# Designing an antibody Fv against a putative pterin-4-alpha-carbinolamine dehydratase

Target, from a Rhodothermaceae bacterium: MNRDPLDQKTLNDALASLQNWEFRNDRLTRTFKFADFREAVAFIVRIGFCADHLDHHPILYNVYNQVSIELTTHSAGNRVSQMDVLLAQAIDKVFGK

Starting Fv, numbered sequentially along each chain: VH: QVQLVQSGGGLVKPGGSLRLSCAASGFDFDFPYMSWIRQAPGKGLEWVSDINLFRDDKEYADFVKGRLTISRDNVKNSMYLHMNSLRVEDTAVYYCARTSNSEAVWGQGTLVTVSA VL: EIVMTQSPGTLSLSPGETATLSCRASQMVVDQLLAWYQQRRGQAPRLLIYGASKRHTDTPDRFRGSGSGTDFILTISRLEPEDFAVYYCQYSFNSPQTFGQGTKLEIK

This is the structural model for those sequences.
Amino acid sequence: MNRDPLDQKTLNDALASLQNWEFRNDRLTRTFKFADFREAVAFIVRIGFCADHLDHHPILYNVYNQVSIELTTHSAGNRVSQMDVLLAQAIDKVFGK
Amino acid sequence: QVQLVQSGGGLVKPGGSLRLSCAASGFDFDFPYMSWIRQAPGKGLEWVSDINLFRDDKEYADFVKGRLTISRDNVKNSMYLHMNSLRVEDTAVYYCARTSNSEAVWGQGTLVTVSA
Amino acid sequence: EIVMTQSPGTLSLSPGETATLSCRASQMVVDQLLAWYQQRRGQAPRLLIYGASKRHTDTPDRFRGSGSGTDFILTISRLEPEDFAVYYCQYSFNSPQTFGQGTKLEIK
């Protein structure tokens, strides 16, 4: 489990593969939109299993049919690590797009 | 389709105050950051302030610290720039913008003129 | 602090020609966070290129971004009258968004 901050080259390569995620101020963010509230809640529950499996947990914000996810690694001084990239990839697979 | 509509500019004397408004239409605030960027007459673009729409985290350029405050109202899909202790060098067109790594939406700009 | 330096300051060309605009960073940057904006007179800026080389949806294919690390180029082939504008490079790693000082592309 690598929770060290990514160097610039590794970050650049990771961002190239995470085109639906935004990077700024040492955070990865993405907002997901669903048909209704229950689909948004189901998504939150499904990503909860991914987060527990990786022992790495997102910041979640939910309003009705929208789920906003923010990823950073506290032990890295609130910087993006490989664990954030892995969780972002797992979340994208749950969303399926 | 997606628009940012600005209001609230004008002429003020040095030391004065203004509030600029930026209202979004056509989308929810589903991008994480909104920004204020200014452009003095005949000059380039200069970043002023950011707000993270999830956590209400705010960042300011050094040249405005303590004088300008950014805020938002997610229910109204609006962002504000509260400007105090204005100086002549603050004269510029102020843009609100919603910029991600791959998308950008800019308001039409609001002129603020600070002169004695 | 990263400084983005654009050259030339002004470029005078005719429609149909090719423009080459340079943006240099004071230190290595993350290419995926490097963007190019166009600003026509009296208008707000609009995004042309992101990730150093990816065209935004509405950007004509005559606009090409290239470069990496510290040296970035915007090439505009077959200049159209509407392309005569000011161009800014921008780096957005942190909240302090860094803009270059701009290159004015003007009609000869």

Every structure and outcome here is computed, and none is confirmed by experiment.

## Step 1

Problem: After heavy P32→R, D50→Q and N101→Y, does predicted binding go down?

Solution: Yes, sharply, against the parent (the best design so far). In the parent, these residues respectively touch target T29, form a salt bridge with R24 and hydrogen-bond to the F23 backbone. Neutral glutamine cannot keep a salt bridge, but the variant has no reliable pose to locate the damage.

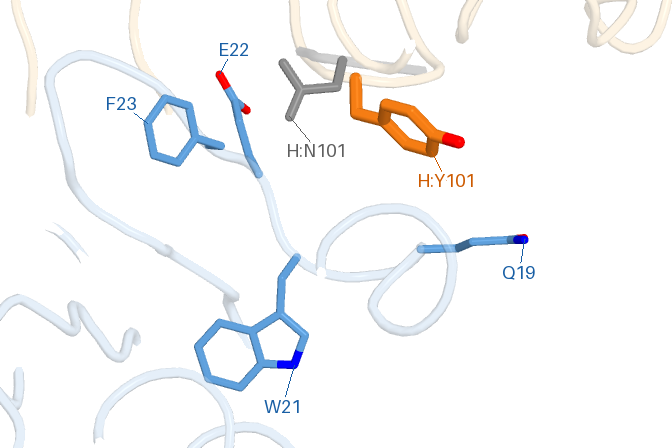
Heavy N101→Y on the parent's pose near target W21, E22 and F23, with the old side chain gray, the new orange and the target blue. In every panel, a dashed line is a polar contact in that particular model; the text counts only contacts that most of the models share.

## Step 2

Problem: With heavy F54→Y, R55→F and S100→D, is predicted binding better, worse or the same?

Solution: Much worse. The antibody docks differently, with CDR-H2 leaving target S68 and E70 for V45, R46 and F49. Heavy S100 touched target E22, which might repel an aspartate; the new residue finds no steady partner.

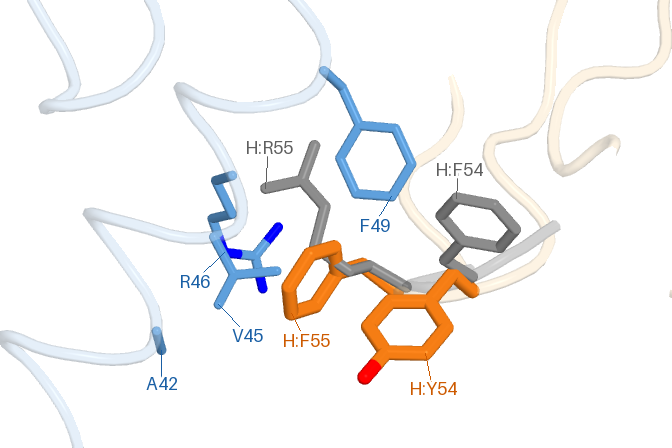
Heavy R55→F and F54→Y near target V45, R46 and F49, with the parent laid onto the new pose.

## Step 3

Problem: How do heavy D30→Y, heavy S100→D and light F93→A affect predicted binding?

Solution: They impair it severely, and no dependable pose emerges. Heavy D30 lay against target T31, and light F93 covered target L11 and F23. Alanine is probably too small for that hydrophobic patch, though the other edits may contribute.

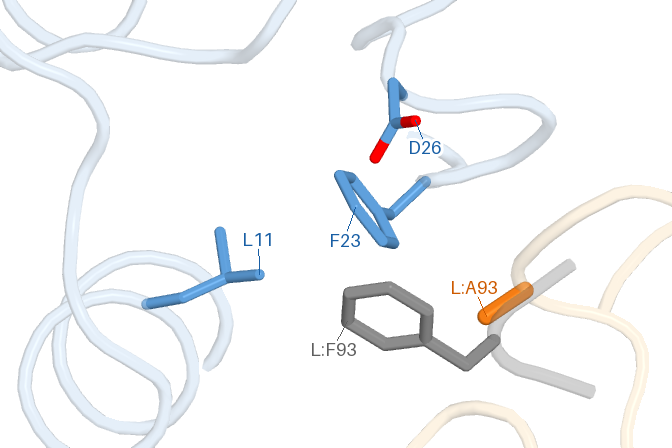
Light F93→A near target L11, F23 and D26.

## Step 4

Problem: Is the variant with heavy Y33→D and light V30→I predicted to bind worse than the parent?

Solution: Yes, far worse. Heavy Y33 rests on target R24 and hydrogen-bonds to N25, while light V30 touches target Q8 and N12. Losing the ring seems the larger disturbance, but the model cannot place this variant with confidence.

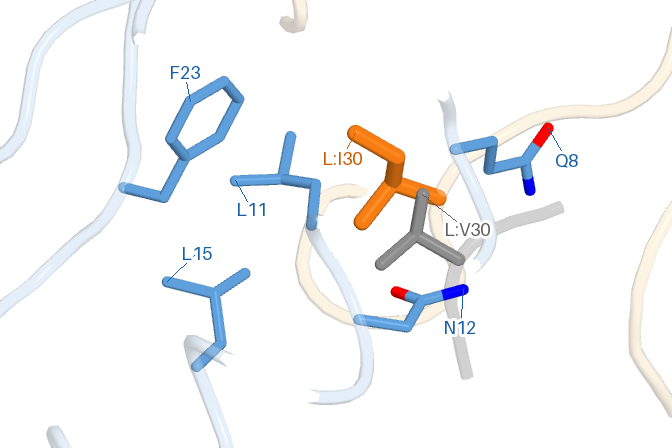
Light V30→I near target Q8, L11 and N12.

## Step 5

Problem: Does predicted binding fall after heavy D28→N and light L33→Y?

Solution: Yes, steeply. Heavy N28 gives up the salt bridge to target K33. Light Y33 gains a hydrogen bond to the target F23 backbone but loses leucine's contact with L15. Heavy N101 loses its own bond to that backbone, so the tyrosine may be displacing it.

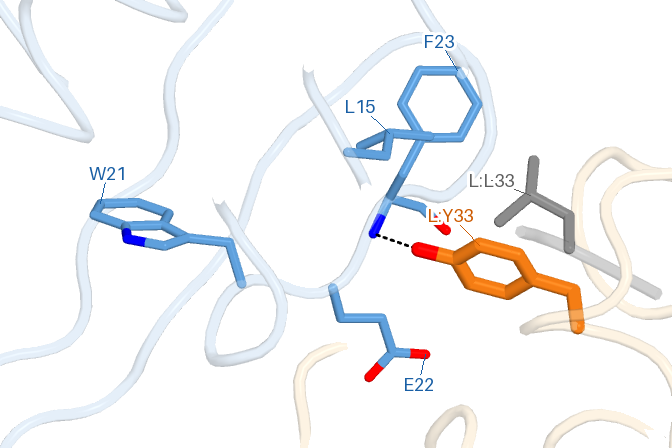
Light L33→Y near target L15 and F23.

## Step 6

Problem: How does heavy D50→E with R55→Y compare with the parent?

Solution: It is predicted to be much worse. Heavy E50 keeps the salt bridge to target R24 and adds a hydrogen bond to N25. Heavy Y55 lies against target I59, Y61 and E70, but that packing may not repay the lost salt bridge to E70.

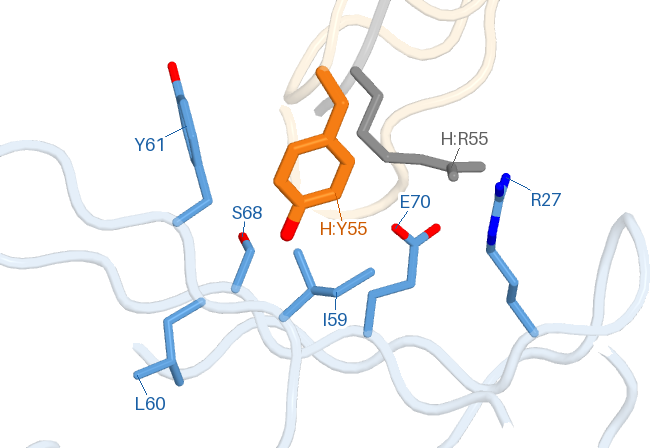
Heavy R55→Y near target I59, Y61 and E70.

## Step 7

Problem: Characterise the predicted effect of heavy D28→Q, heavy P32→L and light F93→T.

Solution: Binding is badly impaired, with no trustworthy pose. The edits remove a charge facing target K33, a rigid proline on T29 and an aromatic ring on L11 and F23. Any of these could matter.

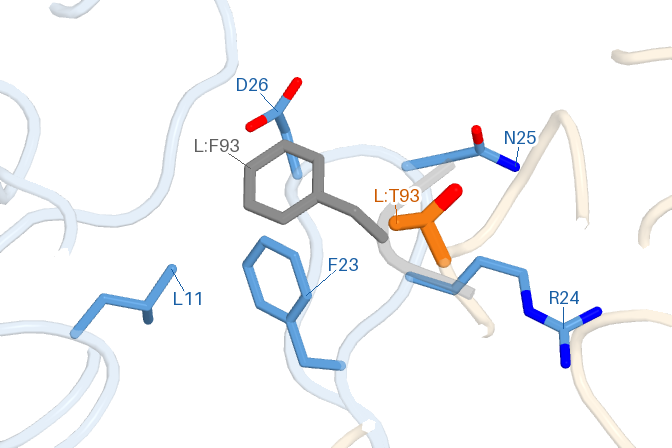
Light F93→T on the parent's pose near target L11 and F23.

## Step 8

Problem: Do heavy R55→S and light S95→P make predicted binding worse?

Solution: Yes, far worse. Heavy S55 no longer reaches target E70. Light P95, with neither a hydroxyl nor a backbone NH, merely touches target N25, where serine made hydrogen bonds. New bonds elsewhere to R24 and N25 apparently do not compensate.

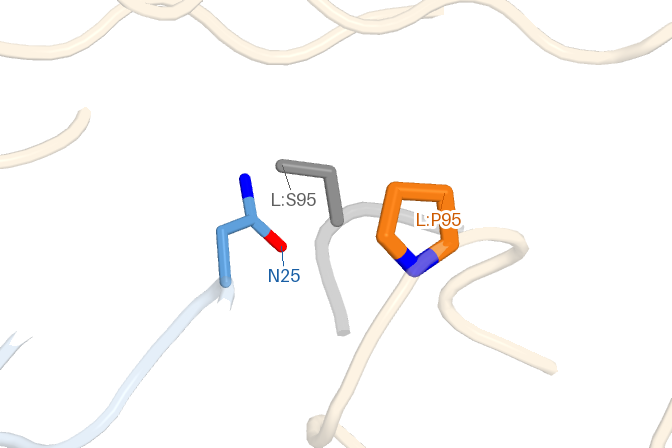
Light S95→P beside target N25, with the parent laid onto the new pose.

## Step 9

Problem: After heavy Y33→K and N52→V, does predicted binding drop?

Solution: Yes, greatly, and the pose is uncertain. Heavy N52 only grazed target E70, whereas heavy Y33 engaged target R24 and N25. Both charges tried at heavy 33 accompany large losses, suggesting that the ring matters.

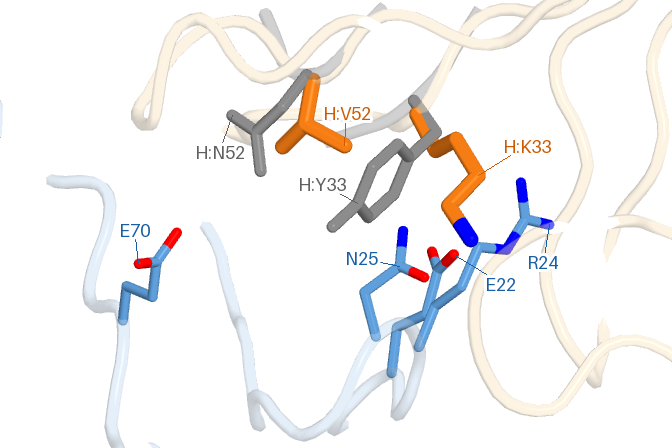
Heavy Y33→K and N52→V on the parent's pose near target R24, N25 and E70.

## Step 10

Problem: Are heavy R55→K, heavy S100→G and light F93→Y together better, worse or the same?

Solution: Worse, in the prediction. Heavy K55 keeps the salt bridge to target E70, and light Y93 trades target L11 for a hydrogen bond to D26. Heavy G100 loses target E22, and neighbouring N101 releases E22 and F23, perhaps because glycine loosens CDR-H3.

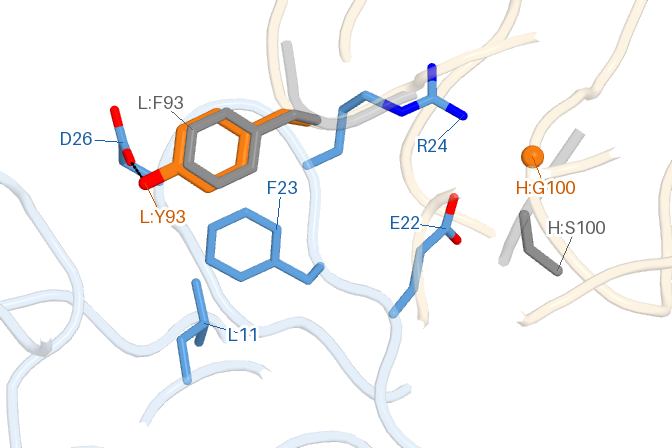
Light F93→Y and heavy S100→G near target E22, F23 and D26.

## Step 11

Problem: What do heavy S102→R and light F93→Y do to predicted binding?

Solution: They improve it, and this variant becomes the parent. Heavy S102 had no steady partner; arginine's long side chain, rich in hydrogen-bond donors, reaches the target backbone at L15, Q19 and W21. Light Y93 keeps its packing on target L11 and F23 and bonds to D26. Neither edit is tested alone.

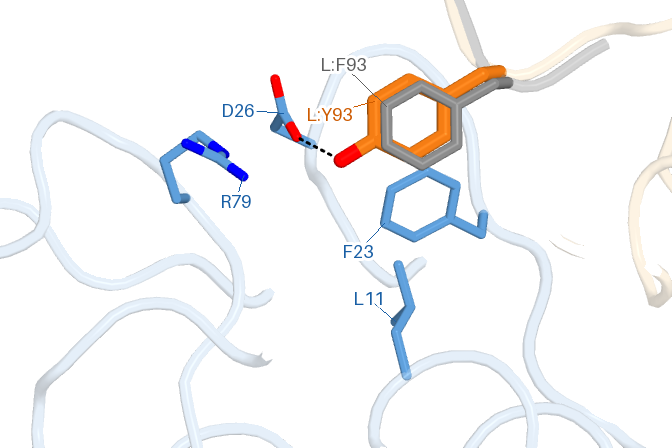
Light F93→Y near target L11, F23 and D26.

## Step 12

Problem: Is predicted binding worse with heavy N52→T, heavy F54→Y and light N94→F?

Solution: No, it is about equal, and the parent stays. Heavy T52 loses a hydrogen bond to target E70 while Y54 gains one, possibly an even trade. Light 94 only skims the target with either side chain.

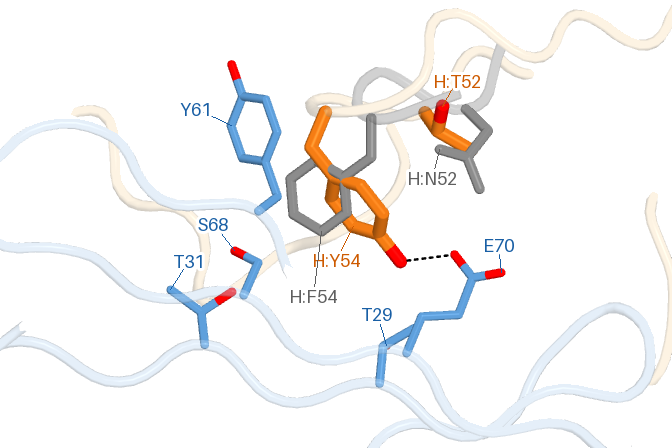
Heavy F54→Y and N52→T near target Y61, S68 and E70.

## Step 13

Problem: Does predicted binding go down after heavy N101→L, light M28→Y and light V29→N?

Solution: Yes, a long way. Heavy L101 still touches target E22 and F23, but lacks the amide that bonded to the F23 backbone. The CDR-L1 edits leave their contacts with target Q8 unchanged, so contacts may not explain the whole drop.

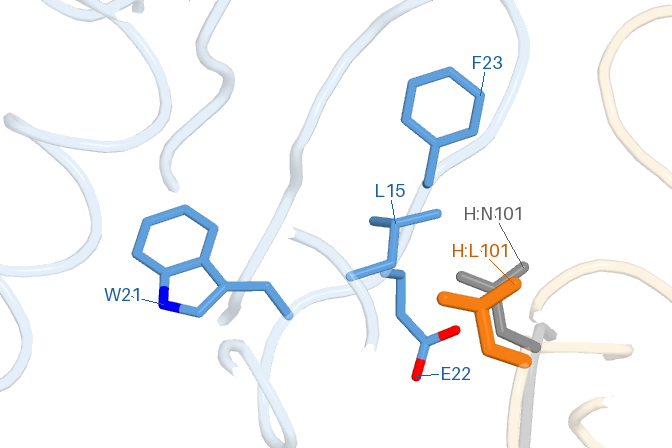
Heavy N101→L near target E22 and F23.

## Step 14

Problem: Where does heavy N101→L with light V30→I stand against the parent?

Solution: Predicted binding is worse. Light I30 adds contact with target L11, but heavy L101 again loses the bond to the target F23 backbone. The repetition suggests that this strand edge prefers a polar partner.

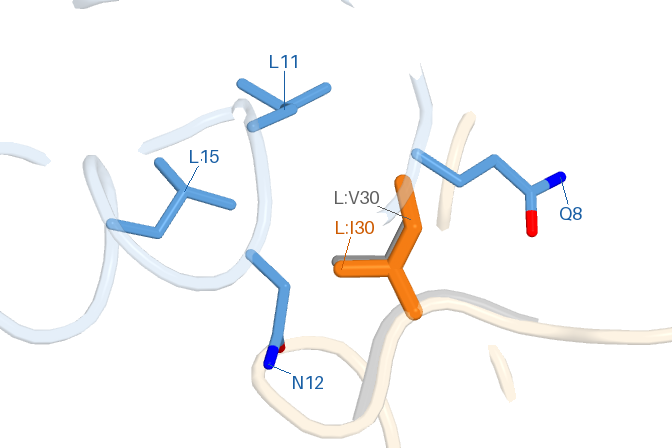
Light V30→I near target Q8, L11 and N12.

## Step 15

Problem: Characterise the predicted outcome of heavy S100→Y and light N94→V.

Solution: Binding is heavily impaired, with no credible pose. Light N94 had little contact and accepted phenylalanine in step 12, so suspicion falls on the bulky tyrosine replacing heavy S100 beside target E22.

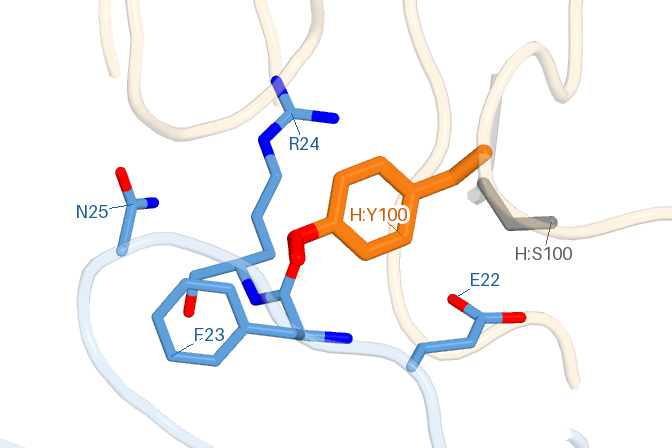
Heavy S100→Y near target E22, F23 and R24.

## Step 16

Problem: Do heavy P32→H and S100→A weaken predicted binding?

Solution: Yes, drastically, leaving the pose unresolved. Heavy P32 sat on target T29 and heavy S100 on target E22. Alanine is small too, so serine's hydroxyl may count, although losing proline's rigidity could equally be responsible.

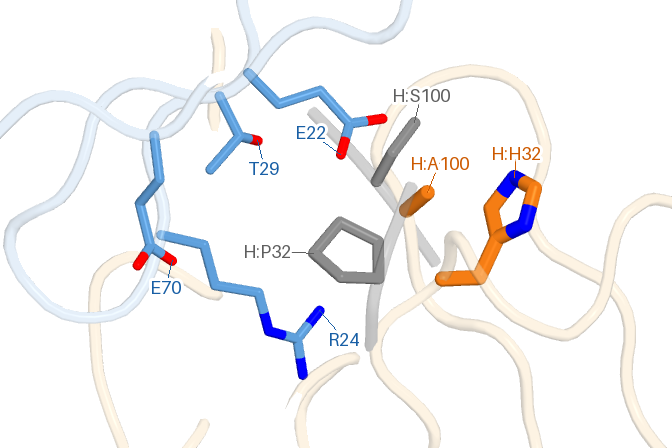
Heavy S100→A and P32→H near target E22 and T29.

## Step 17

Problem: After heavy D30→N, light D31→S and light Q97→L, does predicted binding decline?

Solution: No, it rises, and this variant becomes the parent. Heavy N30 keeps its backbone bond to target T31 and adds packing and a hydrogen bond to Q66. Light S31 preserves the backbone bond to target N12. Light L97 packs against target R24, which glutamine only brushed, and light N94 and S95 now bond to R24. Closer enclosure of that arginine may help, but the edits share the credit.

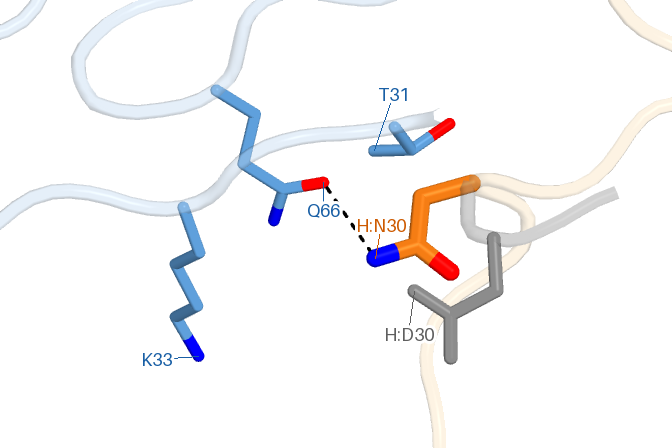
Heavy D30→N near target T31, K33 and Q66.

## Step 18

Problem: With heavy S100→V and N101→V, is predicted binding better, worse or the same?

Solution: Much worse. Heavy V100 touches target E22 without serine's hydrogen bond, and heavy V101 loses hold of target E22 and F23. Nonpolar side chains appear poorly suited to this stretch of CDR-H3.

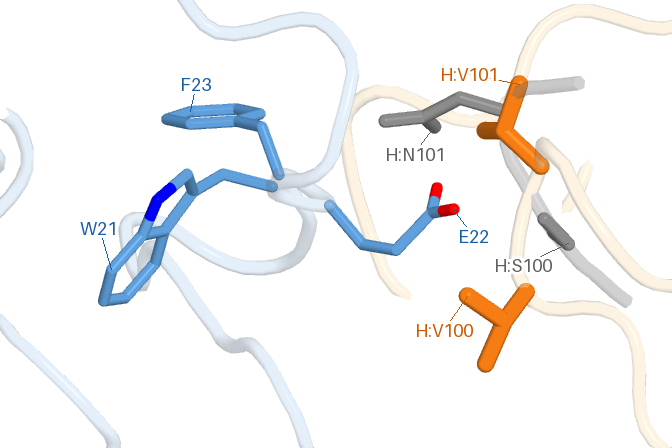
Heavy N101→V and S100→V near target E22 and F23.

## What the target wants

The best design comes from step 17 and is predicted to bind far better than the start, in a confident pose. It carries heavy D30→N and S102→R with light D31→S, F93→Y and Q97→L.

Final sequence: VH: QVQLVQSGGGLVKPGGSLRLSCAASGFDFNFPYMSWIRQAPGKGLEWVSDINLFRDDKEYADFVKGRLTISRDNVKNSMYLHMNSLRVEDTAVYYCARTSNREAVWGQGTLVTVSA VL: EIVMTQSPGTLSLSPGETATLSCRASQMVVSQLLAWYQQRRGQAPRLLIYGASKRHTDTPDRFRGSGSGTDFILTISRLEPEDFAVYYCQYSYNSPLTFGQGTKLEIK

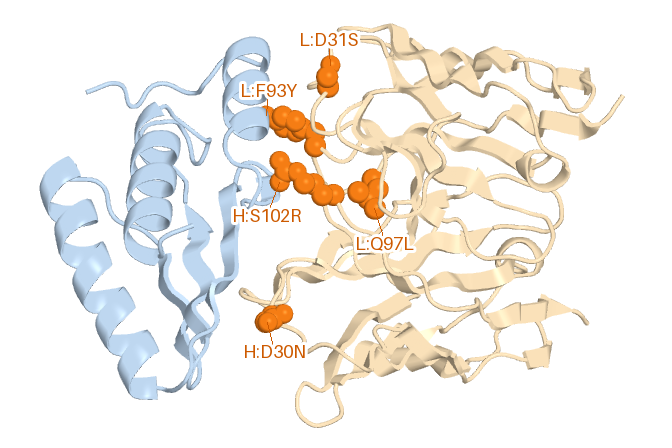
The final complex, with the target pale blue, the binder pale orange and the changed side chains as orange spheres.

The predictions favor a binder centred on target E22 through D26. Target R24 takes an acid at heavy 50, with packing from heavy Y33 and light L97. Target E22 and the F23 backbone suit the small polar heavy S100 and N101. Light Y93 covers target F23 and bonds to D26, while light S95 bonds to N25.

Around that centre, the models favor arginine at heavy 102 for the target backbone at L15 and Q19, a positive charge at heavy 55 for E70, asparagine at heavy 30 for Q66, and leucine at light 33 for L15 and F23.

They disfavor variants that replace heavy P32, Y33, S100 or N101, remove the charge at heavy 28 or 55, or strip the ring from light 93. Since edits always come in groups, each preference remains an inference.